Editing an antibody Fv against a colicin immunity protein

The target was a colicin immunity protein from Psychrobacter, or possibly one domain of it: MNELIKAELLELRRHILADYQPTKVSIQAMKFLLDYSNEIPYELQSDLHSLIAMDMDEFILPQEECIKIIDRLIAWRS

The starting Fv, with its heavy chain (HC) and light chain (LC) each numbered sequentially: VH: QVQLQQPGTELVKPGASVKLSCKASGYTFTDKYMHWVKQRPGQGLEWIGHIYPGNGDTNYNEKFKRMATLTVDKSSSTAYMQLSSLTSEDSAVYYCARAGSQRNPAMAYWGQGTSVTVSS VL: EIQMTQTTSSLSASLGDRVTISCRASQDVGYLLNWYQQKPDGTVKLLIYYAMVLLSGVPSRFSGSGSGTDYSLTISNLEQEDIATYFCQQSGSYPFTFGGGTKLEIK

The predicted pose of the binder on its target:
């Protein structure tokens, strides 16, 4: 069971809700991908790529869309 | 919406200089590095250098440092590359390309390139 | 300076095939590895950055993998519009350097 993965996603979710900073979300999403790339199914890696892409102004997502992505990732494991 | 506009062609005599332009639109010009890349006919890509328009800071590939000079005009959102003392080996397509962000140097948006022909 | 090697300079494949293009760095580039597509008309586009992150708007049949010194670009379900030359490029150390390119043709 990947409770560590779920815990990290819940923490990122809390940070987004408390203080949405797209650049910080992008950095955290990249660290998450590097730490857990072996364990993330291909179908969900595009969701992470969308968060990572927010280091470019043209791809910044609304806070609500980021939360939807995080919730899809959380739901995958269990 | 991000666009980098380059003139299509330049014809130059050996030993002369040319100043290539790259007009940017669709983003805040001062906030992203601008790269310049060379491609000789039928060959690969070479990074020449980049400039940060906000403060004018540059980094050059040592191979090009003595013949290429990167500048910007912030008021017109235009990046320039001056190439000096041209030889036939400098005949190539020259691209400008914008970085993804200040911290992401990937070349996210490219101009169409300027074809420079050096002939006597 | 870091040398980038694409040992396959040209590659032919059929529509619908899965194609893998390899790129090797002379030293560890720490995932700071990008993939570009150059169409025959000279148009260049970024496909992938950070070795594996697909730029928004790039078809999902493109994917990147690898770490350290060994990286790959994979195109699944090859399409006619994928006729292009593909370049890897490292952005971990100055000067930034490109691989020699892999020209993809469709039989």
């Amino acid at each position: 069971m990947n409770e560590l993965i779920k815990a990290e996603l819940l923490e990122l979710r809390r940070h987004i809700l408390a203080d949405y900073q797209p650049t910080k979300v992008s950095i955290q999403a990249m660290k998450f991908l590097l730490d857990y790339s072996n364990e993330i199914p291909y179908e969900l890696q595009s969701d992470l790529h969308s968060l990572i892409a927010m280091d470019m102004d043209e791809f910044i997502l609304p806070q609500e869309e980021c939360i939807k992505i995080i919730d899809r990732l959380i739901a995958w494991r269990s | 919406q991000v666009q980098l506009q380059q003139p299509g062609t330049e014809l130059v005599k050996p030993g002369a200089s040319v100043k290539l332009s790259c007009k940017a639109s669709g983003y805040t010009f001062t906030d992203k590095y601008m790269h310049w890349v060379k491609q000789r006919p039928g060959q690969g890509l070479e990074w020449i250098g980049h400039i940060y328009p906000g403060n004018g800071d540059t980094n050059y590939n040592e191979k090009f440092k003595r013949m290429a000079t990167l500048t910007v005009d912030k008021s017109s959102s235009t990046a320039y590359m001056q190439l000096s003392s041209l030889t036939s080996e400098d005949s190539a397509v020259y691209y400008c390309a914008r970085a993804g962000s200040q911290r992401n140097p990937a070349m996210a948006y490219w101009g169409q390139g300027t074809s420079v022909t050096v002939s006597s | 300076e870091i040398q980038m090697t694409q040992t396959t300079s040209s590659l032919s494949a059929s529509l619908g095939d899965r194609v893998t293009i390899s790129c090797r760095a002379s030293q560890d580039v720490g995932y700071l590895l990008n993939w570009y597509q150059q169409k025959p008309d000279g148009t260049v586009k970024l496909l992938i950055y950070y070795a594996m992150v697909l730029l928004s708007g790039v078809p999902s049949r493109f994917s990147g993998s690898g770490s350290g010194t060994d990286y790959s670009l994979t195109i699944s379900n090859l399409e006619q519009e994928d006729i292009a030359t593909y370049f890897c490029q490292q952005s971990g150390s100055y000067p930034f350097t490109f691989g020699g390119g892999t020209k993809l043709e469709i039989k």

Every structure and outcome here reflects a computed view of the interface, and none was measured at the bench.

The first variant was LC V53N, in CDR-L2, where the valine lay against target H49 and I52. Carrying this edit, the binder formed a weaker predicted interaction with the target than did the parent sequence, at this point the starting design. The complex could not be modelled reliably. Asparagine is close to valine in size but polar, and its amide probably suited the nonpolar surface of target I52 poorly.

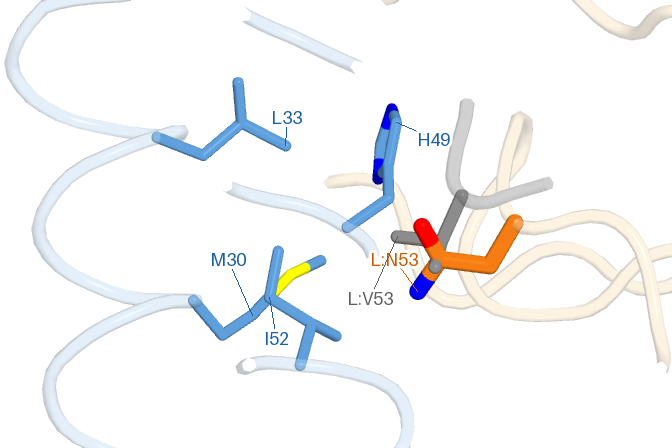
LC V53N is shown with target M30, L33, H49 and I52, with the old side chain gray, the new one orange and target residues blue, as in all the close-ups. These views use one predicted model apiece and draw its polar contacts as dashes; the text follows the consensus of the predictions, so the two can differ.

HC Y27F removed the hydroxyl from a CDR-H1 tyrosine that only grazed target E58. With this modification, predicted affinity held about steady, and the parent sequence was kept. The phenylalanine grazed the same residue, so the hydroxyl seemed to matter little. Elsewhere, HC S101 and LC Y50 lost their hydrogen bonds to target D55 at no evident cost.

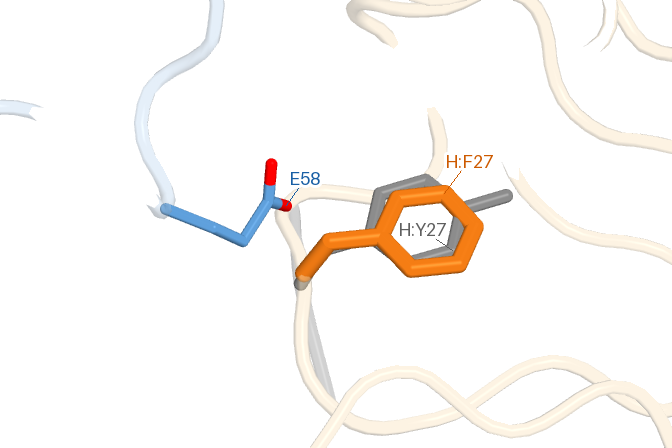
HC Y27F is shown with target E58.

Next came HC Y109K/LC M52Y. HC Y109, in CDR-H3, rested against target E58, while LC M52, in CDR-L2, touched target L33 and made a backbone hydrogen bond to target H49. Following these edits, the target was expected to be bound less well than by the parent sequence. No dependable binding geometry emerged. Lysine might seem a natural partner for a glutamate, but it gave up a flat ring, and tyrosine may have fitted poorly where a flexible methionine had been. Either edit could have been responsible.

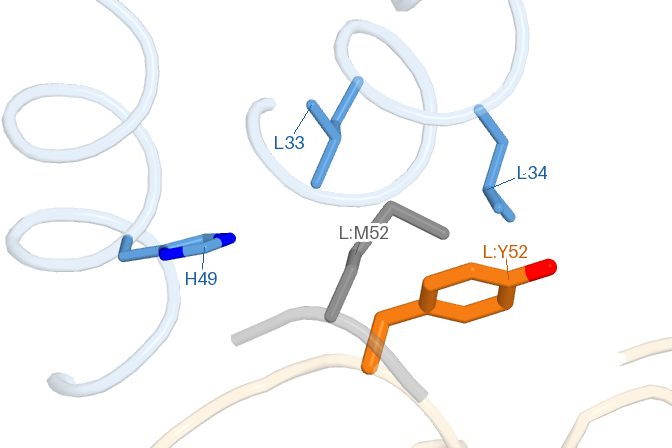
LC M52Y is shown with target L33, L34 and H49.

HC Y109E/LC Y49H again replaced the tyrosine beside target E58, along with a framework tyrosine that touched target M56 and hydrogen-bonded to the backbone of target A53. This pair gave a looser predicted binder than the parent sequence. Its placement on the target was uncertain. The glutamate may have been repelled by target E58, and the shorter histidine may have failed to reach the tyrosine's partners.

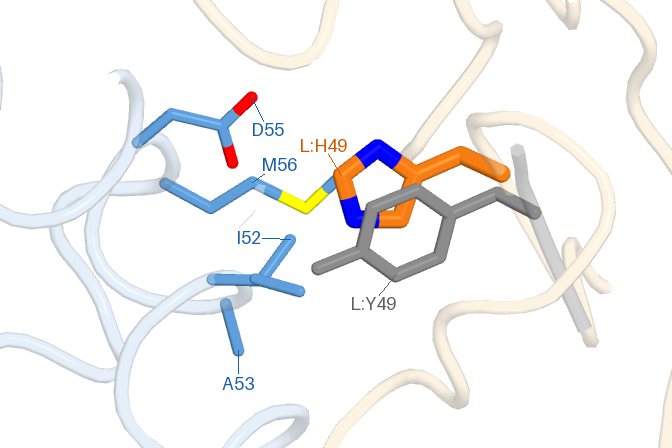
LC Y49H is shown with target I52, A53, D55 and M56.

In HC K32Y/LC Y31L, the edits fell on a CDR-H1 lysine that formed a salt bridge with target D57 and a CDR-L1 tyrosine that leaned on target L34. They rendered the binder less potent in the prediction, which offered no trustworthy arrangement of the complex. Tyrosine cannot make a salt bridge, and leucine has less reach than the ring it replaced, so either loss was a plausible cause.

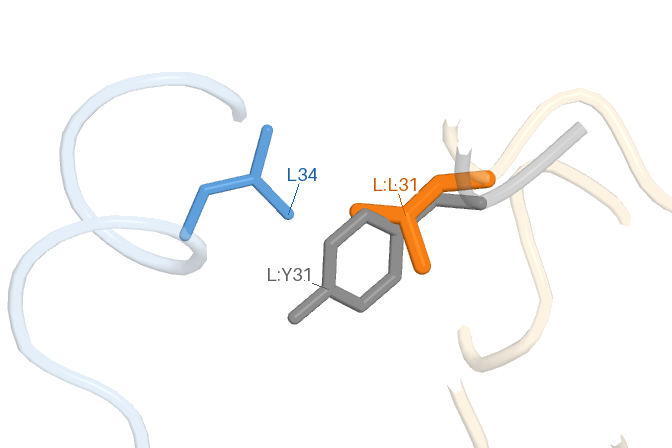
LC Y31L is shown with target L34.

HC Y109H/LC Y50F changed the neighbour of target E58 together with a CDR-L2 tyrosine that covered target M30 and I52 and hydrogen-bonded to target D55. Carrying both edits, the binder was predicted to interact more weakly than the parent sequence, and its position could not be settled. Phenylalanine cannot make that hydrogen bond, although the HC Y27F variant had lost it without penalty. The smaller, more polar histidine ring was therefore also a suspect.

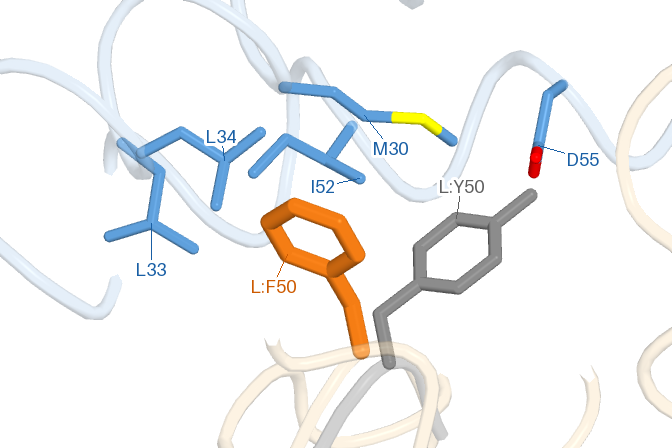
LC Y50F is shown with target M30, L33, L34, I52 and D55.

HC K32R exchanged the lysine paired with target D57 for another positive residue. Through this edit, the computed affinity fell. There was no reliable structure to inspect, but charge alone was apparently not enough. Arginine ends in a broad, flat group with different hydrogen-bonding geometry, and the site may have suited the compact tip of lysine better.

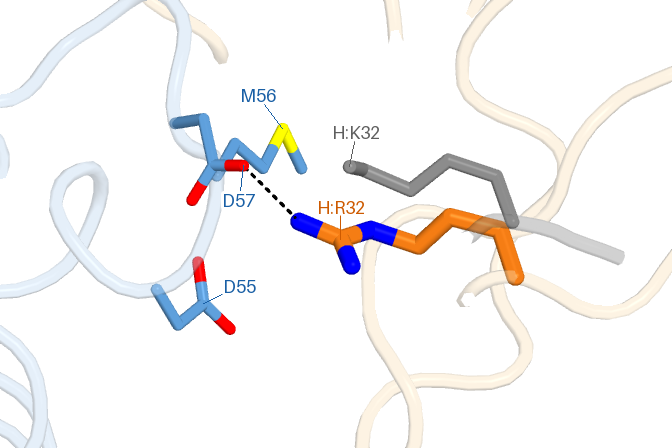
HC K32R is shown with target D55, M56 and D57.

HC D31S/LC Y94D altered residues in CDR-H1 and CDR-L3, neither of which was in regular contact with the target. Following these edits, the target was predicted to be bound better, and the variant became the parent sequence. The new residues also stayed clear of the target, although LC V53 gained a contact with target M30. Removing a negative charge next to HC K32 might have helped near the acidic target loop, but the contacts did not explain the gain or assign it to either edit.

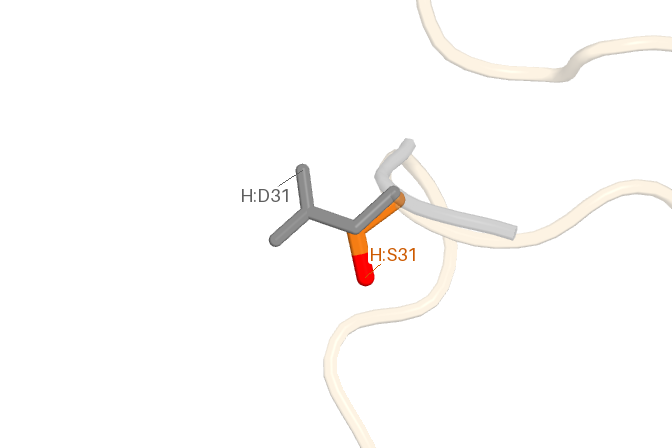
HC D31S is shown alone, with no target residue close enough to be drawn.

In LC L32Y/L55F, the first leucine, in CDR-L1, had no lasting target contact, and the second, in CDR-L2, sat against target M56 and F59. The resulting binder was computed to be tighter than the parent sequence, and both edits were carried forward. LC Y32 remained off the target, LC F55 kept the leucine's partners, and the contact between HC Y109 and target E58 dropped out of this model. A larger aromatic face could plausibly cover a methionine and a phenylalanine more fully, though an indirect contribution from LC Y32 remained possible.

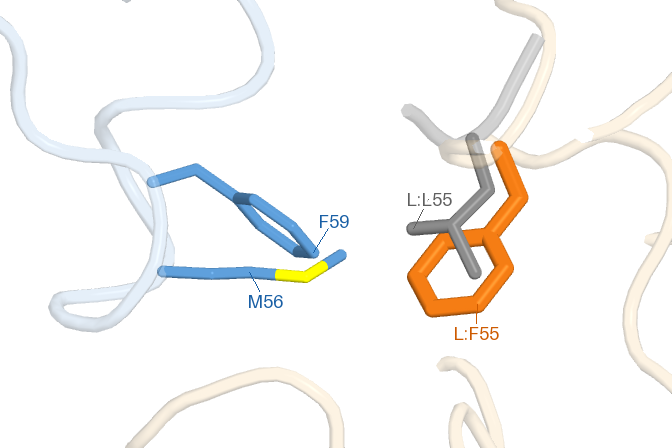
LC L55F is shown with target M56 and F59.

HC G100A/Q102E lay within CDR-H3, where the glycine only brushed target M56 and the glutamine had no consistent partner on the target. These edits rendered the binder more potent in the prediction, and the variant became the parent sequence. HC A100 now pressed against target M56, while HC E102 made no regular contact. Around target D55, HC S101 moved its hydrogen bond from the backbone to the side chain and nestled against the residue, HC R103 came into contact, and LC Y50 lost its hydrogen bond. The added methyl group may have filled a small gap and steadied the loop, but its effect was not separated from that of the glutamate.

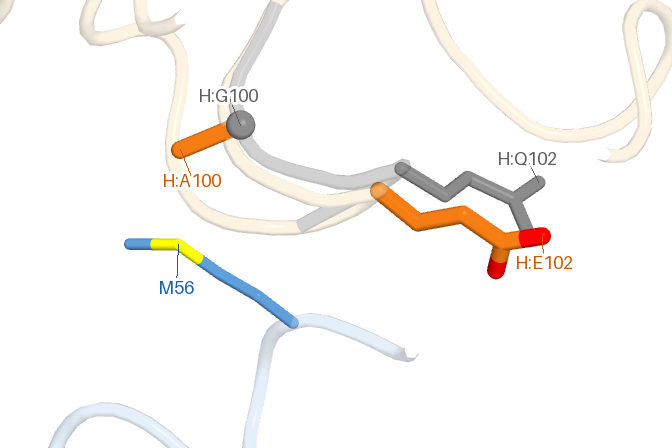
HC G100A/Q102E is shown with target M56.

HC Y109D/LC F55Y replaced the tyrosine that, in the current parent sequence, again met target E58, and the phenylalanine lying against target M56 and F59. Carrying this pair, the binder formed a far weaker predicted interaction than the parent sequence. No credible docked structure was obtained. Aspartate would have put a negative charge near target E58, and tyrosine a hydroxyl into a nonpolar patch, and either could have been costly.

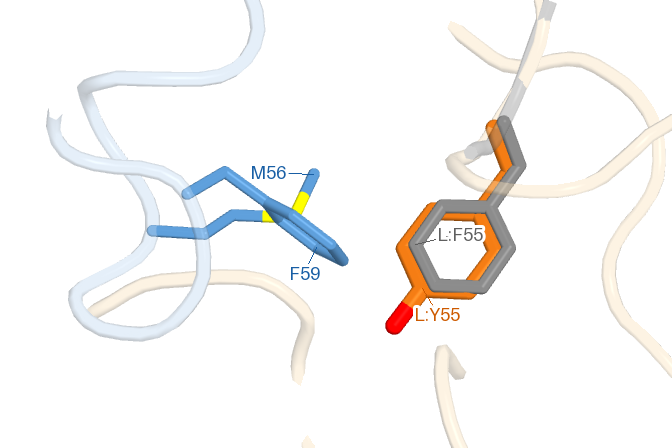
LC F55Y is shown with target M56 and F59, with the variant laid onto the earlier design's pose.

HC A100G/LC Y32Q removed the methyl group touching target M56 and replaced a tyrosine that stood off the target. With these modifications, predicted affinity fell. The glycine again only brushed target M56, and the glutamine found no steady partner. HC Y109 gained a hydrogen bond to target E58 and LC M52 reached target L34, but HC V2, HC R103 and LC Y31 lost contacts with target E58, D55 and M30, respectively. This was consistent with a useful role for the alanine, although LC Y32Q may have contributed.

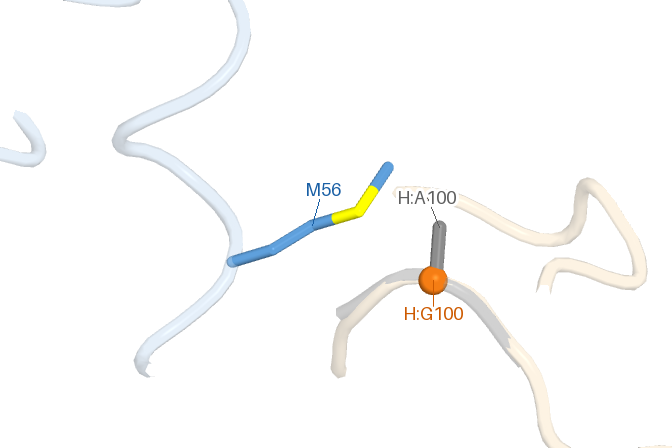
HC A100G is shown with target M56.

HC R98Y/Y109F changed CDR-H3 residues that both met target E58, the arginine through a salt bridge and the tyrosine through its ring. Following these edits, the target was expected to be bound far less well than by the parent sequence. HC Y98 only skimmed target M56 and D57, and HC F109 lay against target F59. The loop's contacts also shifted, with HC N104 and A108 taking over from HC S101 and A100 at target D55 and M56. Losing the salt bridge was the likeliest cause, though this variant alone could not establish that.

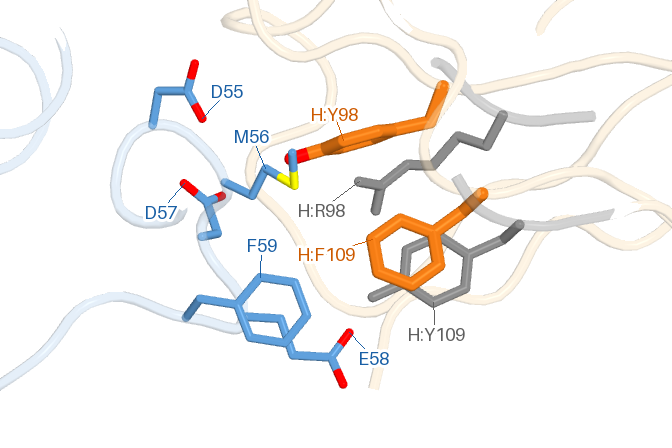
HC R98Y/Y109F is shown with target D55, M56, D57, E58 and F59.

In HC S101D/LC V53T, the serine had been hydrogen-bonded to target D55, and the valine had touched target M30, H49 and I52. The pair produced a far looser predicted binder than the parent sequence, with no well-defined position on the target. Aspartate would have faced another aspartate. Threonine keeps the shape of valine but swaps a methyl for a hydroxyl, echoing the polar asparagine tried there earlier. Both changes looked unfavorable, and their shares were unknown.

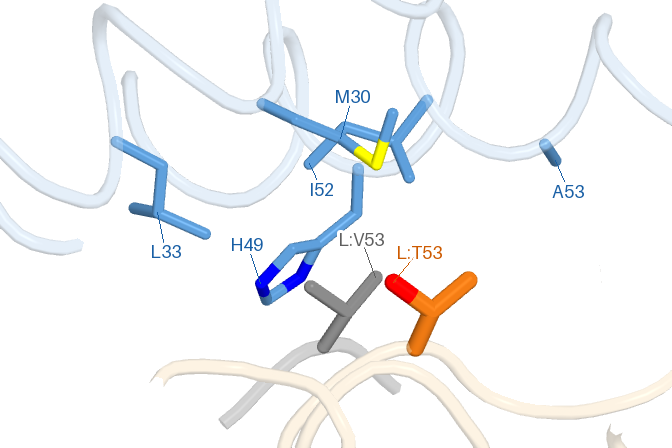
LC V53T is shown with target M30, L33, H49, I52 and A53.

HC Y109L changed only the tyrosine beside target E58. It rendered the binder far less potent in the prediction. The leucine made no lasting contact with the target, and HC V2 and R103 lost contacts with target E58 and D55, respectively. Being hydrophobic was evidently insufficient here, and the position probably needed the reach and flat face of a large ring.

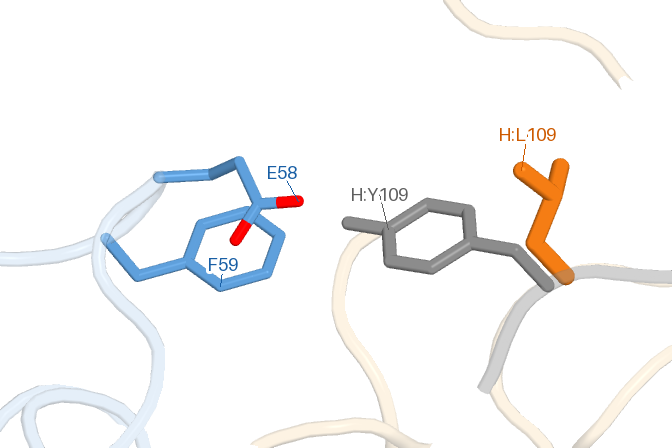
HC Y109L is shown with target E58 and F59.

HC S101D/LC F55I replaced the serine bonded to target D55 and the ring resting on target M56 and F59. Carrying these edits, the binder had a far weaker computed interaction than the parent sequence. HC D101 remained against target D55 without the hydrogen bond, and LC I55 kept only a glancing contact with target M56. HC R103 lost its hold on target I27 and D55, including a salt bridge to the latter. New hydrogen bonds, from HC N104 and LC Y49 to target D55 and from the LC M52 backbone to target H49, did not compensate. Charge repulsion and poorer coverage of the nonpolar patch were both likely contributors.

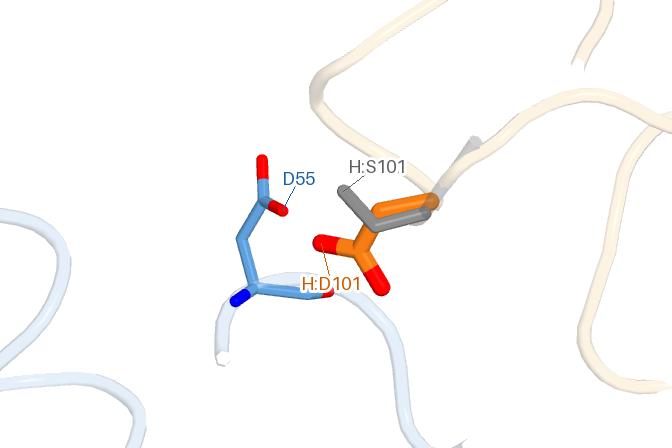
HC S101D is shown with target D55.

HC Y109F, on its own, removed the hydroxyl from the ring beside target E58. Through this edit, predicted affinity rose, and the variant became the parent sequence. The phenylalanine kept the contact with target E58 and added one with target F59, suggesting that a purely nonpolar ring settled more easily beside the target's aromatic residue. Since HC R98Y/Y109F had been made from the same parent sequence, its large loss could now be traced to replacing the arginine.

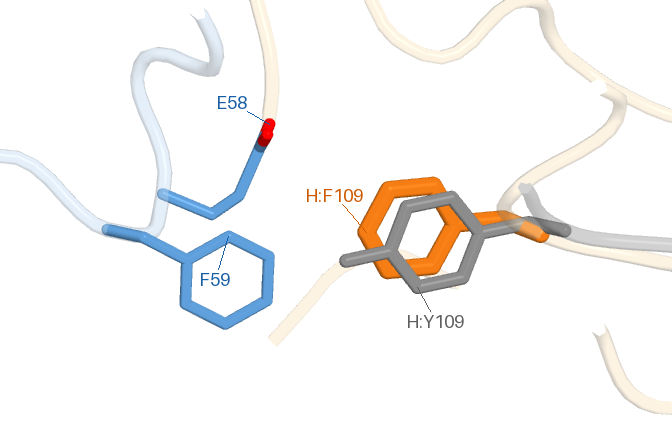
HC Y109F is shown with target E58 and F59.

HC R103L/LC Y50V replaced a CDR-H3 arginine that formed a salt bridge with target D55 and the tyrosine spanning target M30 and I52. Following these edits, the target was predicted to be bound far less well than by the parent sequence. The leucine had no regular target contact, and the valine reached only target M30. The loss probably reflected the missing charge pair, the reduced nonpolar coverage, or both.

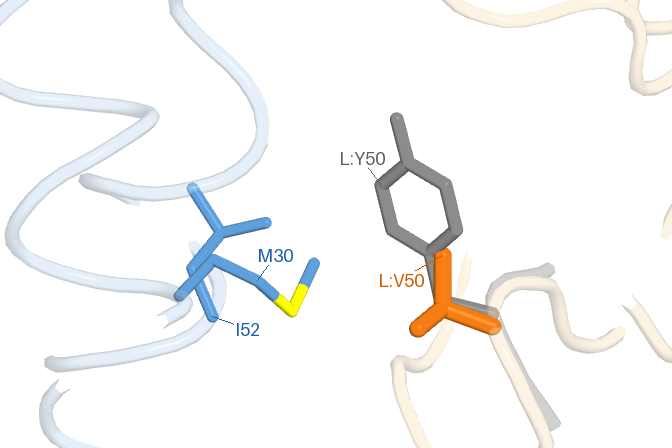
LC Y50V is shown with target M30 and I52.

The best design overall carried HC D31S/G100A/Q102E/Y109F and LC L32Y/L55F/Y94D. It was predicted to bind far better than the starting design, and its interface was modelled with confidence.

Its sequence was: VH: QVQLQQPGTELVKPGASVKLSCKASGYTFTSKYMHWVKQRPGQGLEWIGHIYPGNGDTNYNEKFKRMATLTVDKSSSTAYMQLSSLTSEDSAVYYCARAASERNPAMAFWGQGTSVTVSS VL: EIQMTQTTSSLSASLGDRVTISCRASQDVGYYLNWYQQKPDGTVKLLIYYAMVLFSGVPSRFSGSGSGTDYSLTISNLEQEDIATYFCQQSGSDPFTFGGGTKLEIK

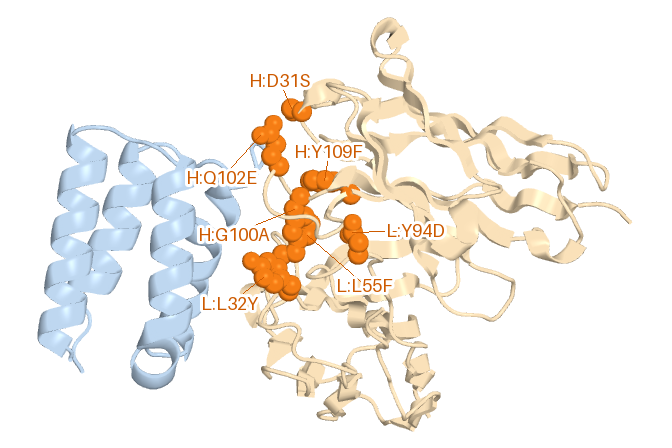
The whole final complex is shown with the target in pale blue, the binder in pale orange and the side chains that differ from the start as orange spheres.

Taken together, the predictions favored a binder that met the target's acidic residues with positive charges: HC R103 at target D55, HC K32 at target D57 and HC R98 at target E58, with the small hydroxyl-bearing HC S101 also bonded to target D55. For the nonpolar loop residues, target M56 and F59, they favored phenylalanine at LC 55 and HC 109 and alanine at HC 100, supported by LC Y49. On the helical surface formed by target M30, L33, L34, H49 and I52, they favored keeping the rings of LC Y31 and Y50 and the nonpolar LC M52 and V53, alongside the backbone hydrogen bond from LC L54 to target H49.

The predictions argued most directly against asparagine at LC 53, arginine at HC 32, leucine at HC 109 and tyrosine at HC 98. With less certainty, because the edits came in pairs, they also disfavored acidic side chains facing target D55 or E58, added hydroxyls in the nonpolar patches, and smaller side chains in place of the aromatic rings that touched the target.